A minibinder against a bacterial DUF4468 domain-containing protein

The starting design is an 81-residue minibinder: SEERQRRIFELAERVARRRQREFRRRLPEEYRDPESAGIFVRFDADEDGNVLLTFRAEAPDGRLVDESSEFLTYEELEAAQ

Its target is a bacterial DUF4468 domain-containing protein, possibly a single domain of it: MKTFLITLVAIFIMPSAYAKSPPQWLYNAIKVSNPNELAYFVQVSDSCPFTSDEINEITEGVLIRSRIKPLKDDIFVSGRIYLNLGISCVKLDGSSQVFAIKSAFGRYEPTPAIIYDYPFGFNGIGPKEYILTNFKSSTERAITAFVKSNFNL

Predicted structure:
């Protein structure tokens, strides 16, 4: 009886599709005159099992593979679209972390900025390599949205 | 200084992002998903790091759904991060 109940629950667990396309308002918001470059900055909590340099390297790699010049920390230009990337971690026993990956666009307008509330991030539990894999995937989804918006795909 | 400006910007951006999620939760149910309404937040910081946050939710056609403002002192920003 318990074995059948466990089996039935497992059979009925379907992964949520996260291939959802961003809404048109986001695509309209992130159109820019020069889509060959993108500003970004990274906020990594001290408790994470990796450095900001590791995260910056992954981010730069995703941008370069998309033929986008990475403008690290070069946010303070009026009208500039930027990608805010962040990871926060809480240590568990062993090597696992509870983590939250945050990824969202904003636009710098000299005091103020405009932040667009569409998350490309992911929350979960896992070791360092799982977190980094999901961060790369999250960044790739954000960059795909940027490319689709600016190249009418 | 530019270094101080950057620190204030990063702190305010982090807090504004958290408050933006709270603002979305208070919207009418038909507007709570990101697909149903865009939420925009502006923040205006002074030299001391005190910040006015202004939240605005727009329907896909650009119609205003809701808006609100919140003023935070620098100390309140640090406590909220």
């Amino acid at each position: 009886m318990k074995t059948f109940l466990i089996t039935l629950v497992a059979i009925f667990i379907m992964p949520s599709a996260y291939a959802k396309s961003p809404p048109q308002w986001l695509y309209n918001a992130i159109k820019v005159s020069n889509p060959n470059e993108l500003a970004y900055f990274v906020q990594v909590s001290d408790s994470c099992p990796f450095t900001s340099d590791e995260i910056n390297e992954i981010t730069e790699g995703v941008l370069i593979r998309s033929r986008i010049k990475p403008l690290k920390d070069d946010i303070f230009v009026s009208g500039r679209i930027y990608l805010n990337l962040g990871i926060s971690c809480v240590k568990l026993d062993g090597s696992s972390q509870v983590f939250a990956i945050k990824s969202a666009f904003g636009r710098y307008e000299p005091t103020p900025a405009i932040i667009y509330d569409y998350p490309f991030g992911f929350n979960g539990i896992g070791p360092k390599e799982y977190i980094l894999t999901n961060f790369k995937s999250s960044t790739e989804r954000a960059i795909t949205a940027f490319v689709k918006s600016n190249f009418n795909l | 200084s530019e270094e101080r400006q950057r620190r204030i910007f990063e702190l305010a951006e982090r807090v504004a992002r958290r408050r933006q999620r709270e603002f979305r939760r208070r919207l009418p149910e038909e507007y709570r998903d990101p697909e149903s309404a865009g939420i925009f937040v502006r923040f205006d910081a002074d030299e001391d790091g005190n910040v006015l946050l202004t939240f605005r939710a727009e329907a896909p056609d650009g119609r205003l759904v809701d808006e609100s403002s919140e003023f935070l002192t620098y100390e309140e920003l640090e406590a909220a991060q």

All structures and outcomes here come from a computer model, so they are plausible predictions that no experiment has checked.

The binder sits on the target mainly through its first helix and first strand. On the helix, F9 lies in a hydrophobic patch of target F41, I75, F76, Y82 and Y108, while E13, R17, Q20 and R24 continue the contact along the target's sheet to its D117. On the strand, I39 and V41 make backbone hydrogen bonds with target D117 and I115, and F40 and F43 add nonpolar contact. In the connecting loop, binder P34 and E35 reach target W25 and K20. This design is the first running best.

Trial 1. The swaps R14→H and Q20→F together are predicted to diminish binding greatly. Both lie on the helix, where R14 only grazes target Q43, but Q20 hydrogen-bonds to the backbone of target I115 and rests against D117. A phenylalanine side chain cannot make that bond, which is a plausible cause. However, the model cannot place the variant reliably, and the two effects cannot be separated. Neither swap is kept.

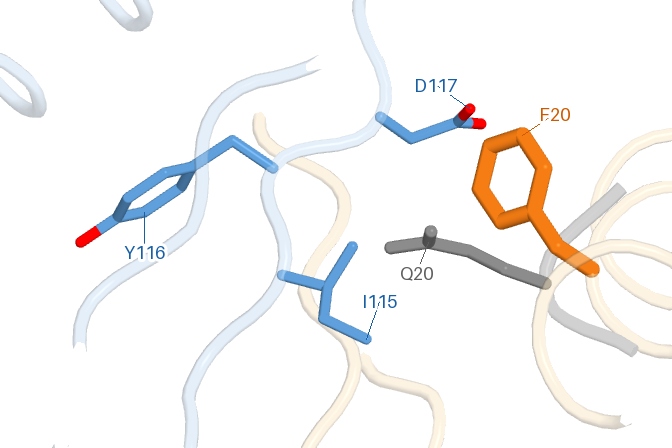
Q20→F laid onto the earlier design's pose, with the old side chain in gray, the new one in orange and target I115, Y116 and D117 in blue. These views use one predicted model apiece and draw its polar contacts as dashes; some don't hold up in repeat predictions, and the text doesn't count them.

Trial 2. With F9→L, E35→S and L64→K, predicted binding is sharply reduced. Leucine offers the hydrophobic patch less surface than an aromatic ring, and serine cannot keep the salt bridge to target K20. Binder L64 is in a loop with no lasting target contact, so any effect there is probably indirect. The new contacts are uncertain, and all three swaps are dropped.

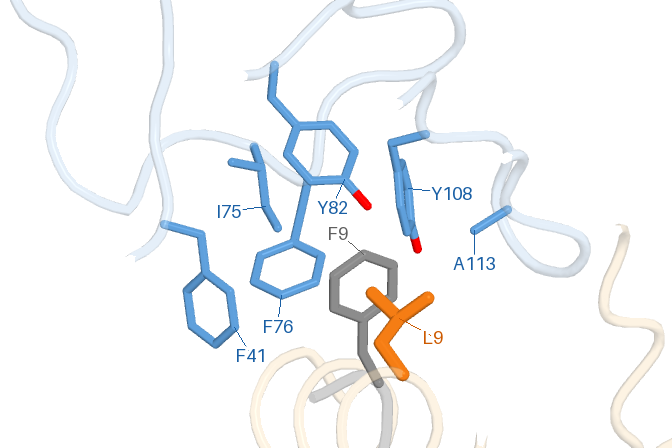
F9→L among target F41, I75, F76, Y82, Y108 and A113.

Trial 3. R17→N, made alone, is expected to hurt. The long arginine side chain reaches from the helix to lie against target A104 and I115. No dependable placement emerges for the variant, but asparagine is probably too short and polar to cover these nonpolar residues. R17 stays.

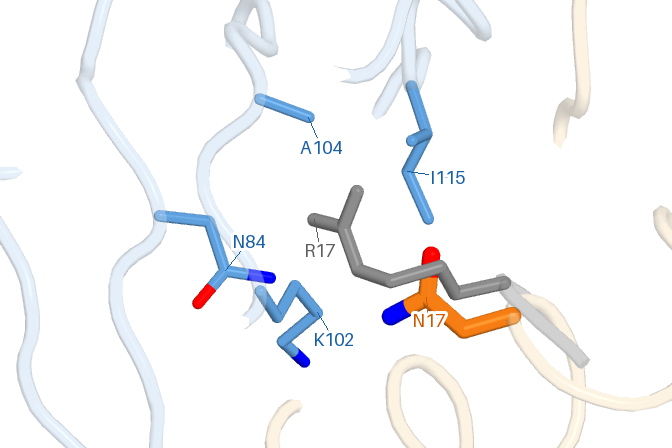
R17→N beside target N84, K102, A104 and I115.

Trial 4. The combination of F9→A, V41→Y and R42→K is far inferior by the score and is set aside. Alanine removes the ring from the hydrophobic patch. On the strand, tyrosine adds bulk where the backbone pairs with target I115, and lysine replaces an arginine that touches target P112. An emptied patch and a crowded strand are both reasonable explanations, though the binding geometry is unresolved.

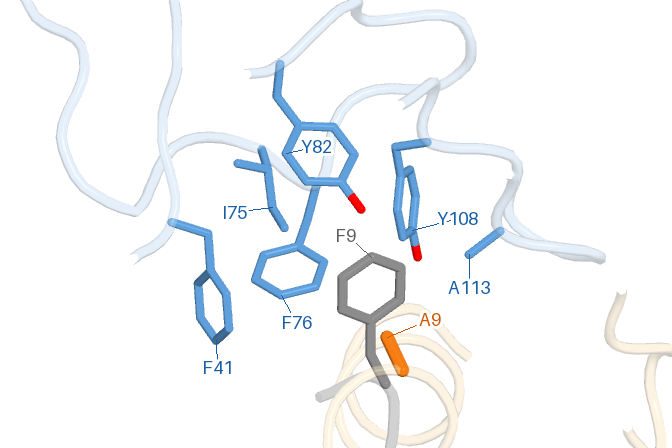
F9→A with target F41, I75, F76, Y82, Y108 and A113.

Trial 5. Pairing E35→L with F43→D reduces predicted binding. The loop gives up the charge that pairs with target K20, and the strand gains a carboxylate where a ring covered target A113 and I115. Burying charge against nonpolar groups is usually costly, but without a trustworthy model of this complex, either swap could be responsible. The running best stands.

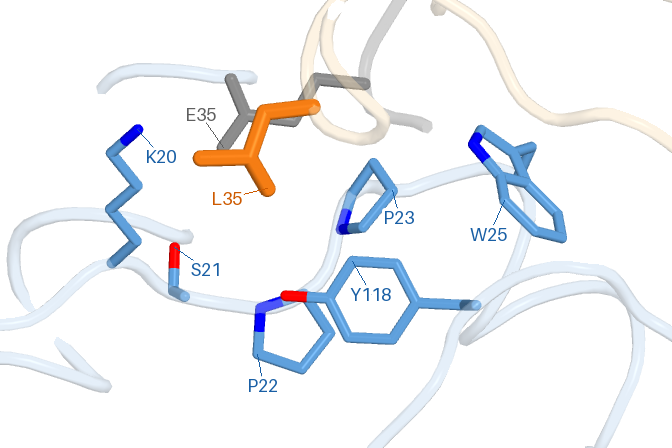
E35→L near target K20, S21, P22, P23, W25 and Y118.

Trial 6. After E35→D alone, predicted binding is essentially unchanged. Aspartate is one methylene shorter than glutamate, yet it still forms the salt bridge with target K20. A flexible lysine facing a loop can presumably absorb that difference in reach. The swap is not carried forward.

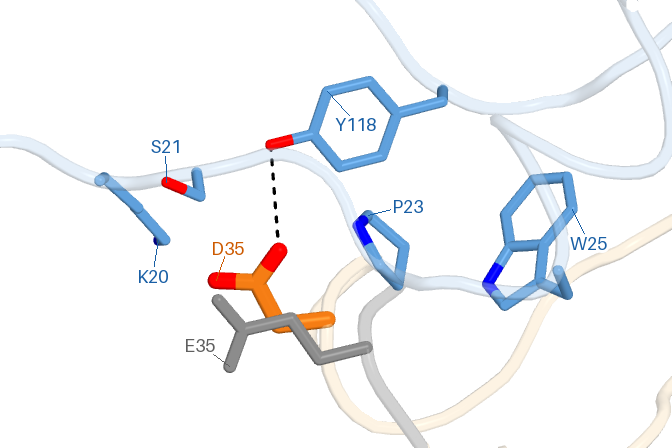
E35→D near target K20, S21, P23, W25 and Y118.

Trial 7. E35→R and F43→I give a design that is inferior by the score. Arginine puts a positive charge where glutamate paired with target K20. Isoleucine remains hydrophobic, but its branched shape may cover target A113 and I115 less well than a flat ring. Both readings are inferences, since the variant's position on the target is uncertain. Neither swap stays.

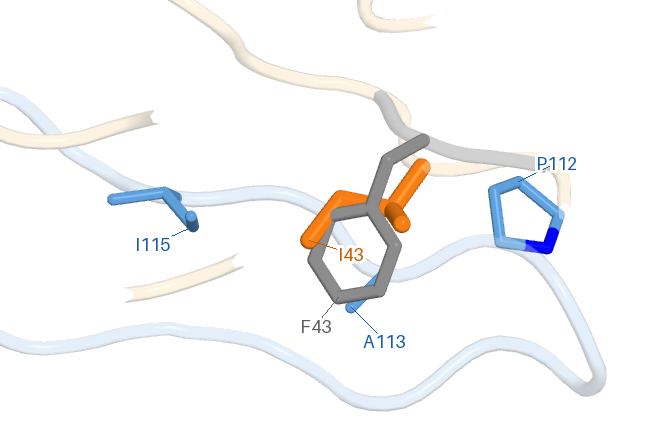
F43→I laid onto the earlier design's pose, with target P112, A113 and I115.

Trial 8. Two helix swaps, Q5→W and E10→Q, are together expected to make little difference. Tryptophan keeps the hydrogen bond to target Y108 and adds contact with F76. Binder Q10 settles against target F41, whereas E10 only skimmed F41 and Q43. The added contact brings no clear gain, for reasons the structure does not show, and the pair is not kept.

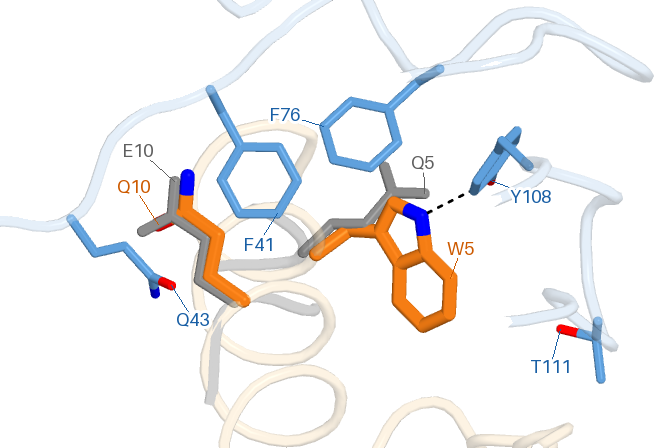
Q5→W and E10→Q with target F41, Q43, F76, Y108 and T111.

Trial 9. P34→Q leaves the design about level by the score. Like proline, glutamine at this loop position leans on target Y118 and hydrogen-bonds through its backbone to W25. That bond needs no particular side chain, which may explain the tolerance. The running best retains P34.

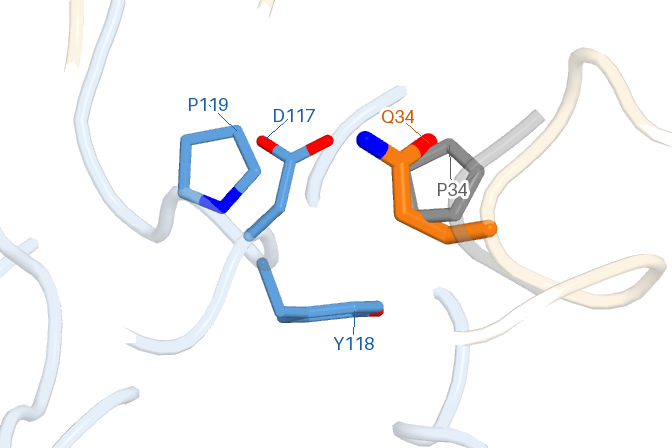
P34→Q beside target D117, Y118 and P119.

Trial 10. F9→L combined with V41→F is expected to hurt badly. The side chain in the hydrophobic patch shrinks, while the one at the backbone pairing with target I115 grows. As in trial 4, looser packing and crowding of the strand may both contribute, but the model settles on no clear arrangement. Both swaps are discarded.

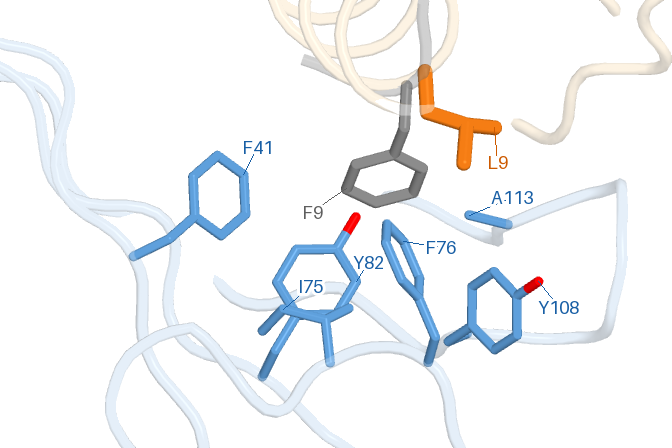
F9→L laid onto the earlier design's pose, among target F41, I75, F76, Y82, Y108 and A113.

Trial 11. With E13→G and R42→F, predicted binding is much reduced. Binder E13 hydrogen-bonds to target Y82 and N84 and also touches F41 and I115. Glycine has no side chain to do this and tends to destabilize helices. The other swap alters the contact with target P112 and may share the cost, as the new contacts cannot be read reliably. The running best holds.

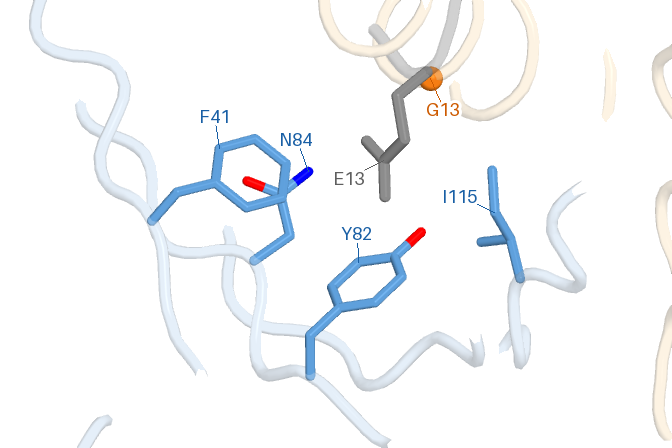
E13→G laid onto the earlier design's pose, with target F41, Y82, N84 and I115.

Trial 12. On its own, F9→Y is predicted to diminish binding. Tyrosine adds only a hydroxyl to the ring that sits among target F41, I75, F76, Y82 and Y108. Its placement is uncertain, but the result suggests a snug site that lacks either room or a hydrogen-bond partner for that group. F9 stays.

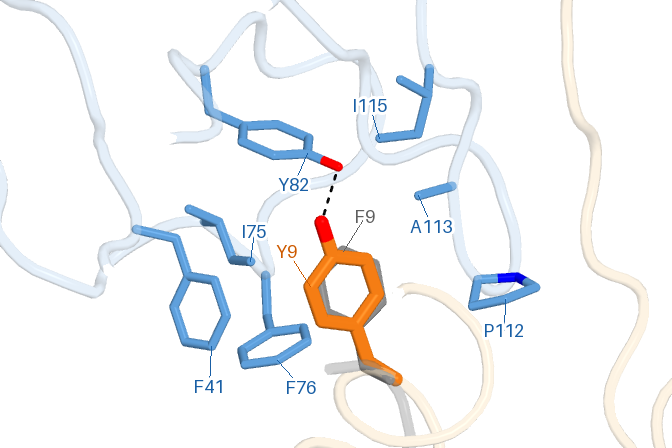
F9→Y with target F41, I75, F76, Y82, P112, A113 and I115.

Trial 13. The design carrying F9→L and Q20→M is inferior by the score. Leucine again replaces the ring in the patch, and methionine, though similar in length to glutamine, cannot reproduce its hydrogen bond to the backbone of target I115. No reliable structure shows which loss matters more. The starting design is still the running best.

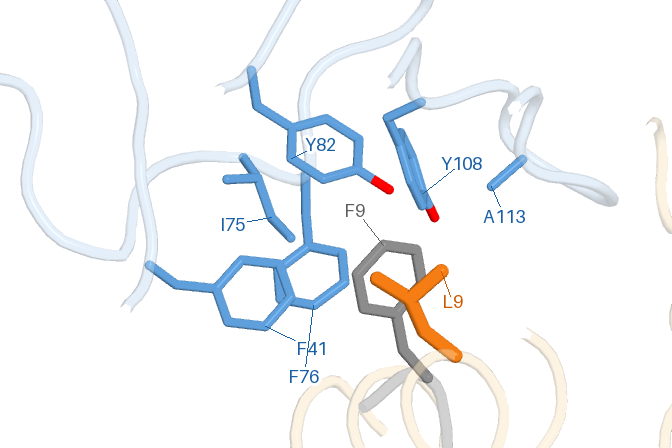
F9→L surrounded by target F41, I75, F76, Y82, Y108 and A113.

Trial 14. On its own, E35→Q is predicted to boost binding. The salt bridge to target K20 gives way to hydrogen bonds with the S21 backbone and Y118, plus contact with P23. An amide can donate hydrogen bonds as well as accept them, which may suit this site better than either glutamate or aspartate. Elsewhere, binder D44 gains a hydrogen bond and contact with target T111, while binder F43 loses touch with target I115. This variant becomes the running best.

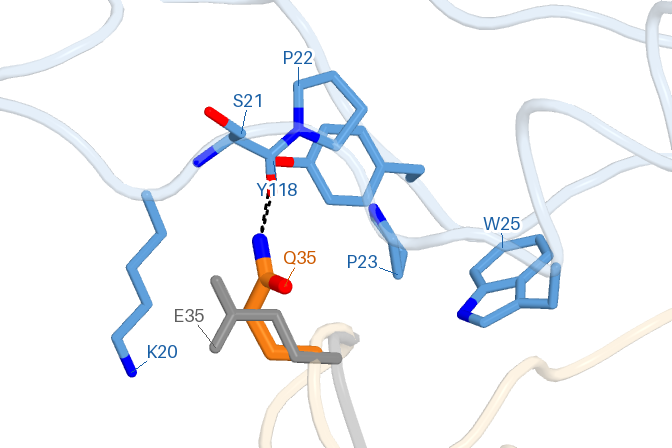
E35→Q near target K20, S21, P22, P23, W25 and Y118.

Trial 15. With R6→F, I39→V and R42→K, predicted binding is improved. Binder R6 lay against target D73 and F76 and hydrogen-bonded to the D73 backbone. F6 loses that bond but keeps both neighbors and adds target F41 and I75, plausibly covering more of the hydrophobic patch. On the strand, V39 preserves the pairing with target D117, and K42 rests on target P112 and I114, where R42 only brushed A113 and I114. Binder E10 also closes on target F41, and binder Q5 loses its bond to target Y108. No swap can be credited alone, and all three carry forward.

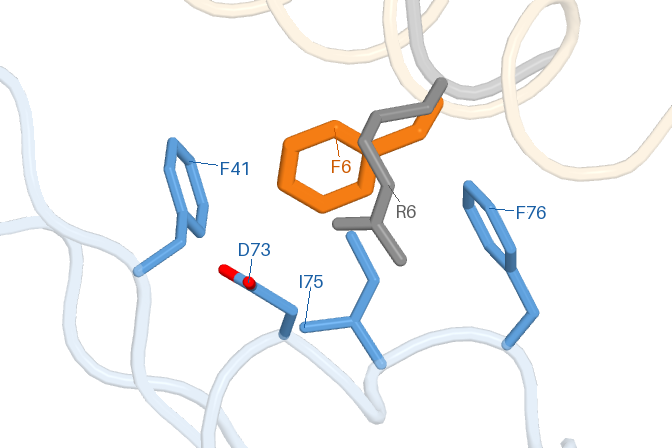
R6→F with target F41, D73, I75 and F76.

Trial 16. Adding E10→Q and R17→F gives a design that is far superior by the score. Binder Q10 touches target Q43 as well as F41. F17 gives up the hydrogen bonds that R17 makes in the running best to the backbone of target F105 and Y116, but keeps A104 and I115 and adds K102 and P119. Nearby, binder E13 trades its contacts with target Y82 for a salt bridge to K102, and binder R14 hydrogen-bonds to target Q43. A large uncharged ring may suit this nonpolar surface beside a lysine, which also fits the loss with the small, polar asparagine. E10→Q was part of a neutral pair in trial 8, hinting that F17 matters more, but neither swap is isolated. Both are kept.

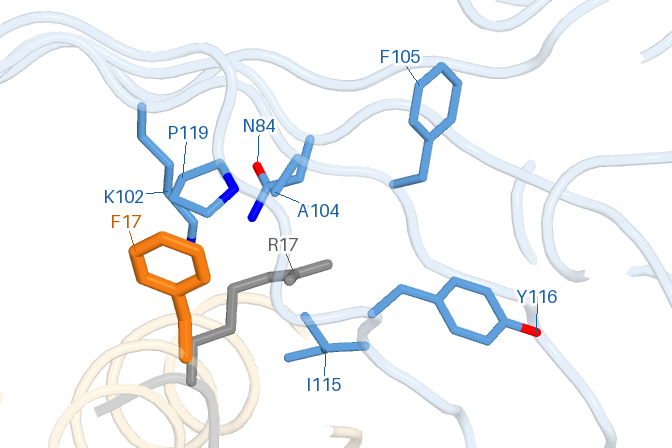
R17→F with target N84, K102, A104, F105, I115, Y116 and P119.

The best design overall is the one from trial 16: SEERQFRIFQLAERVAFRRQREFRRRLPEEYRDPQSAGVFVKFDADEDGNVLLTFRAEAPDGRLVDESSEFLTYEELEAAQ

It carries R6→F, E10→Q, R17→F, E35→Q, I39→V and R42→K. Its predicted binding is greatly improved over the start, and its interface is modelled with confidence.

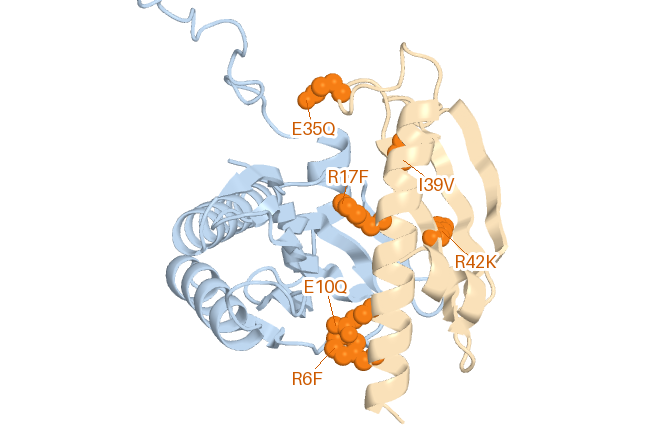
The final complex, with the target in pale blue, the binder in pale orange and the side chains that differ from the start as orange spheres.

Against this target, the predictions favor a helix that presents phenylalanines to two nonpolar areas: binder F6 and F9 to target F41, I75 and F76, and binder F17 to target A104, I115 and P119. Polar side chains fill in around them. Binder Q10 and R14 meet target Q43, binder E13 bonds to target N84 and K102, Q20 bonds to the target backbone, and binder R21 and R24 pair with target D117.

They also favor a strand paired along target A113 to D117, with compact branched residues at binder positions 39 and 41 and phenylalanines at 40 and 43. In the binder's loop, a neutral amide at 35 is preferred to an acid, while 34 accepts proline or glutamine.

The clearest things to avoid in the binder are tyrosine at 9 and a short polar residue such as asparagine at 17, each predicted to hurt alone. On the weaker evidence of combined swaps, the predictions also disfavor a smaller side chain at 9, loss of the hydrogen-bonding groups at 13 and 20, aromatic bulk at 41 and removal of the ring at 43.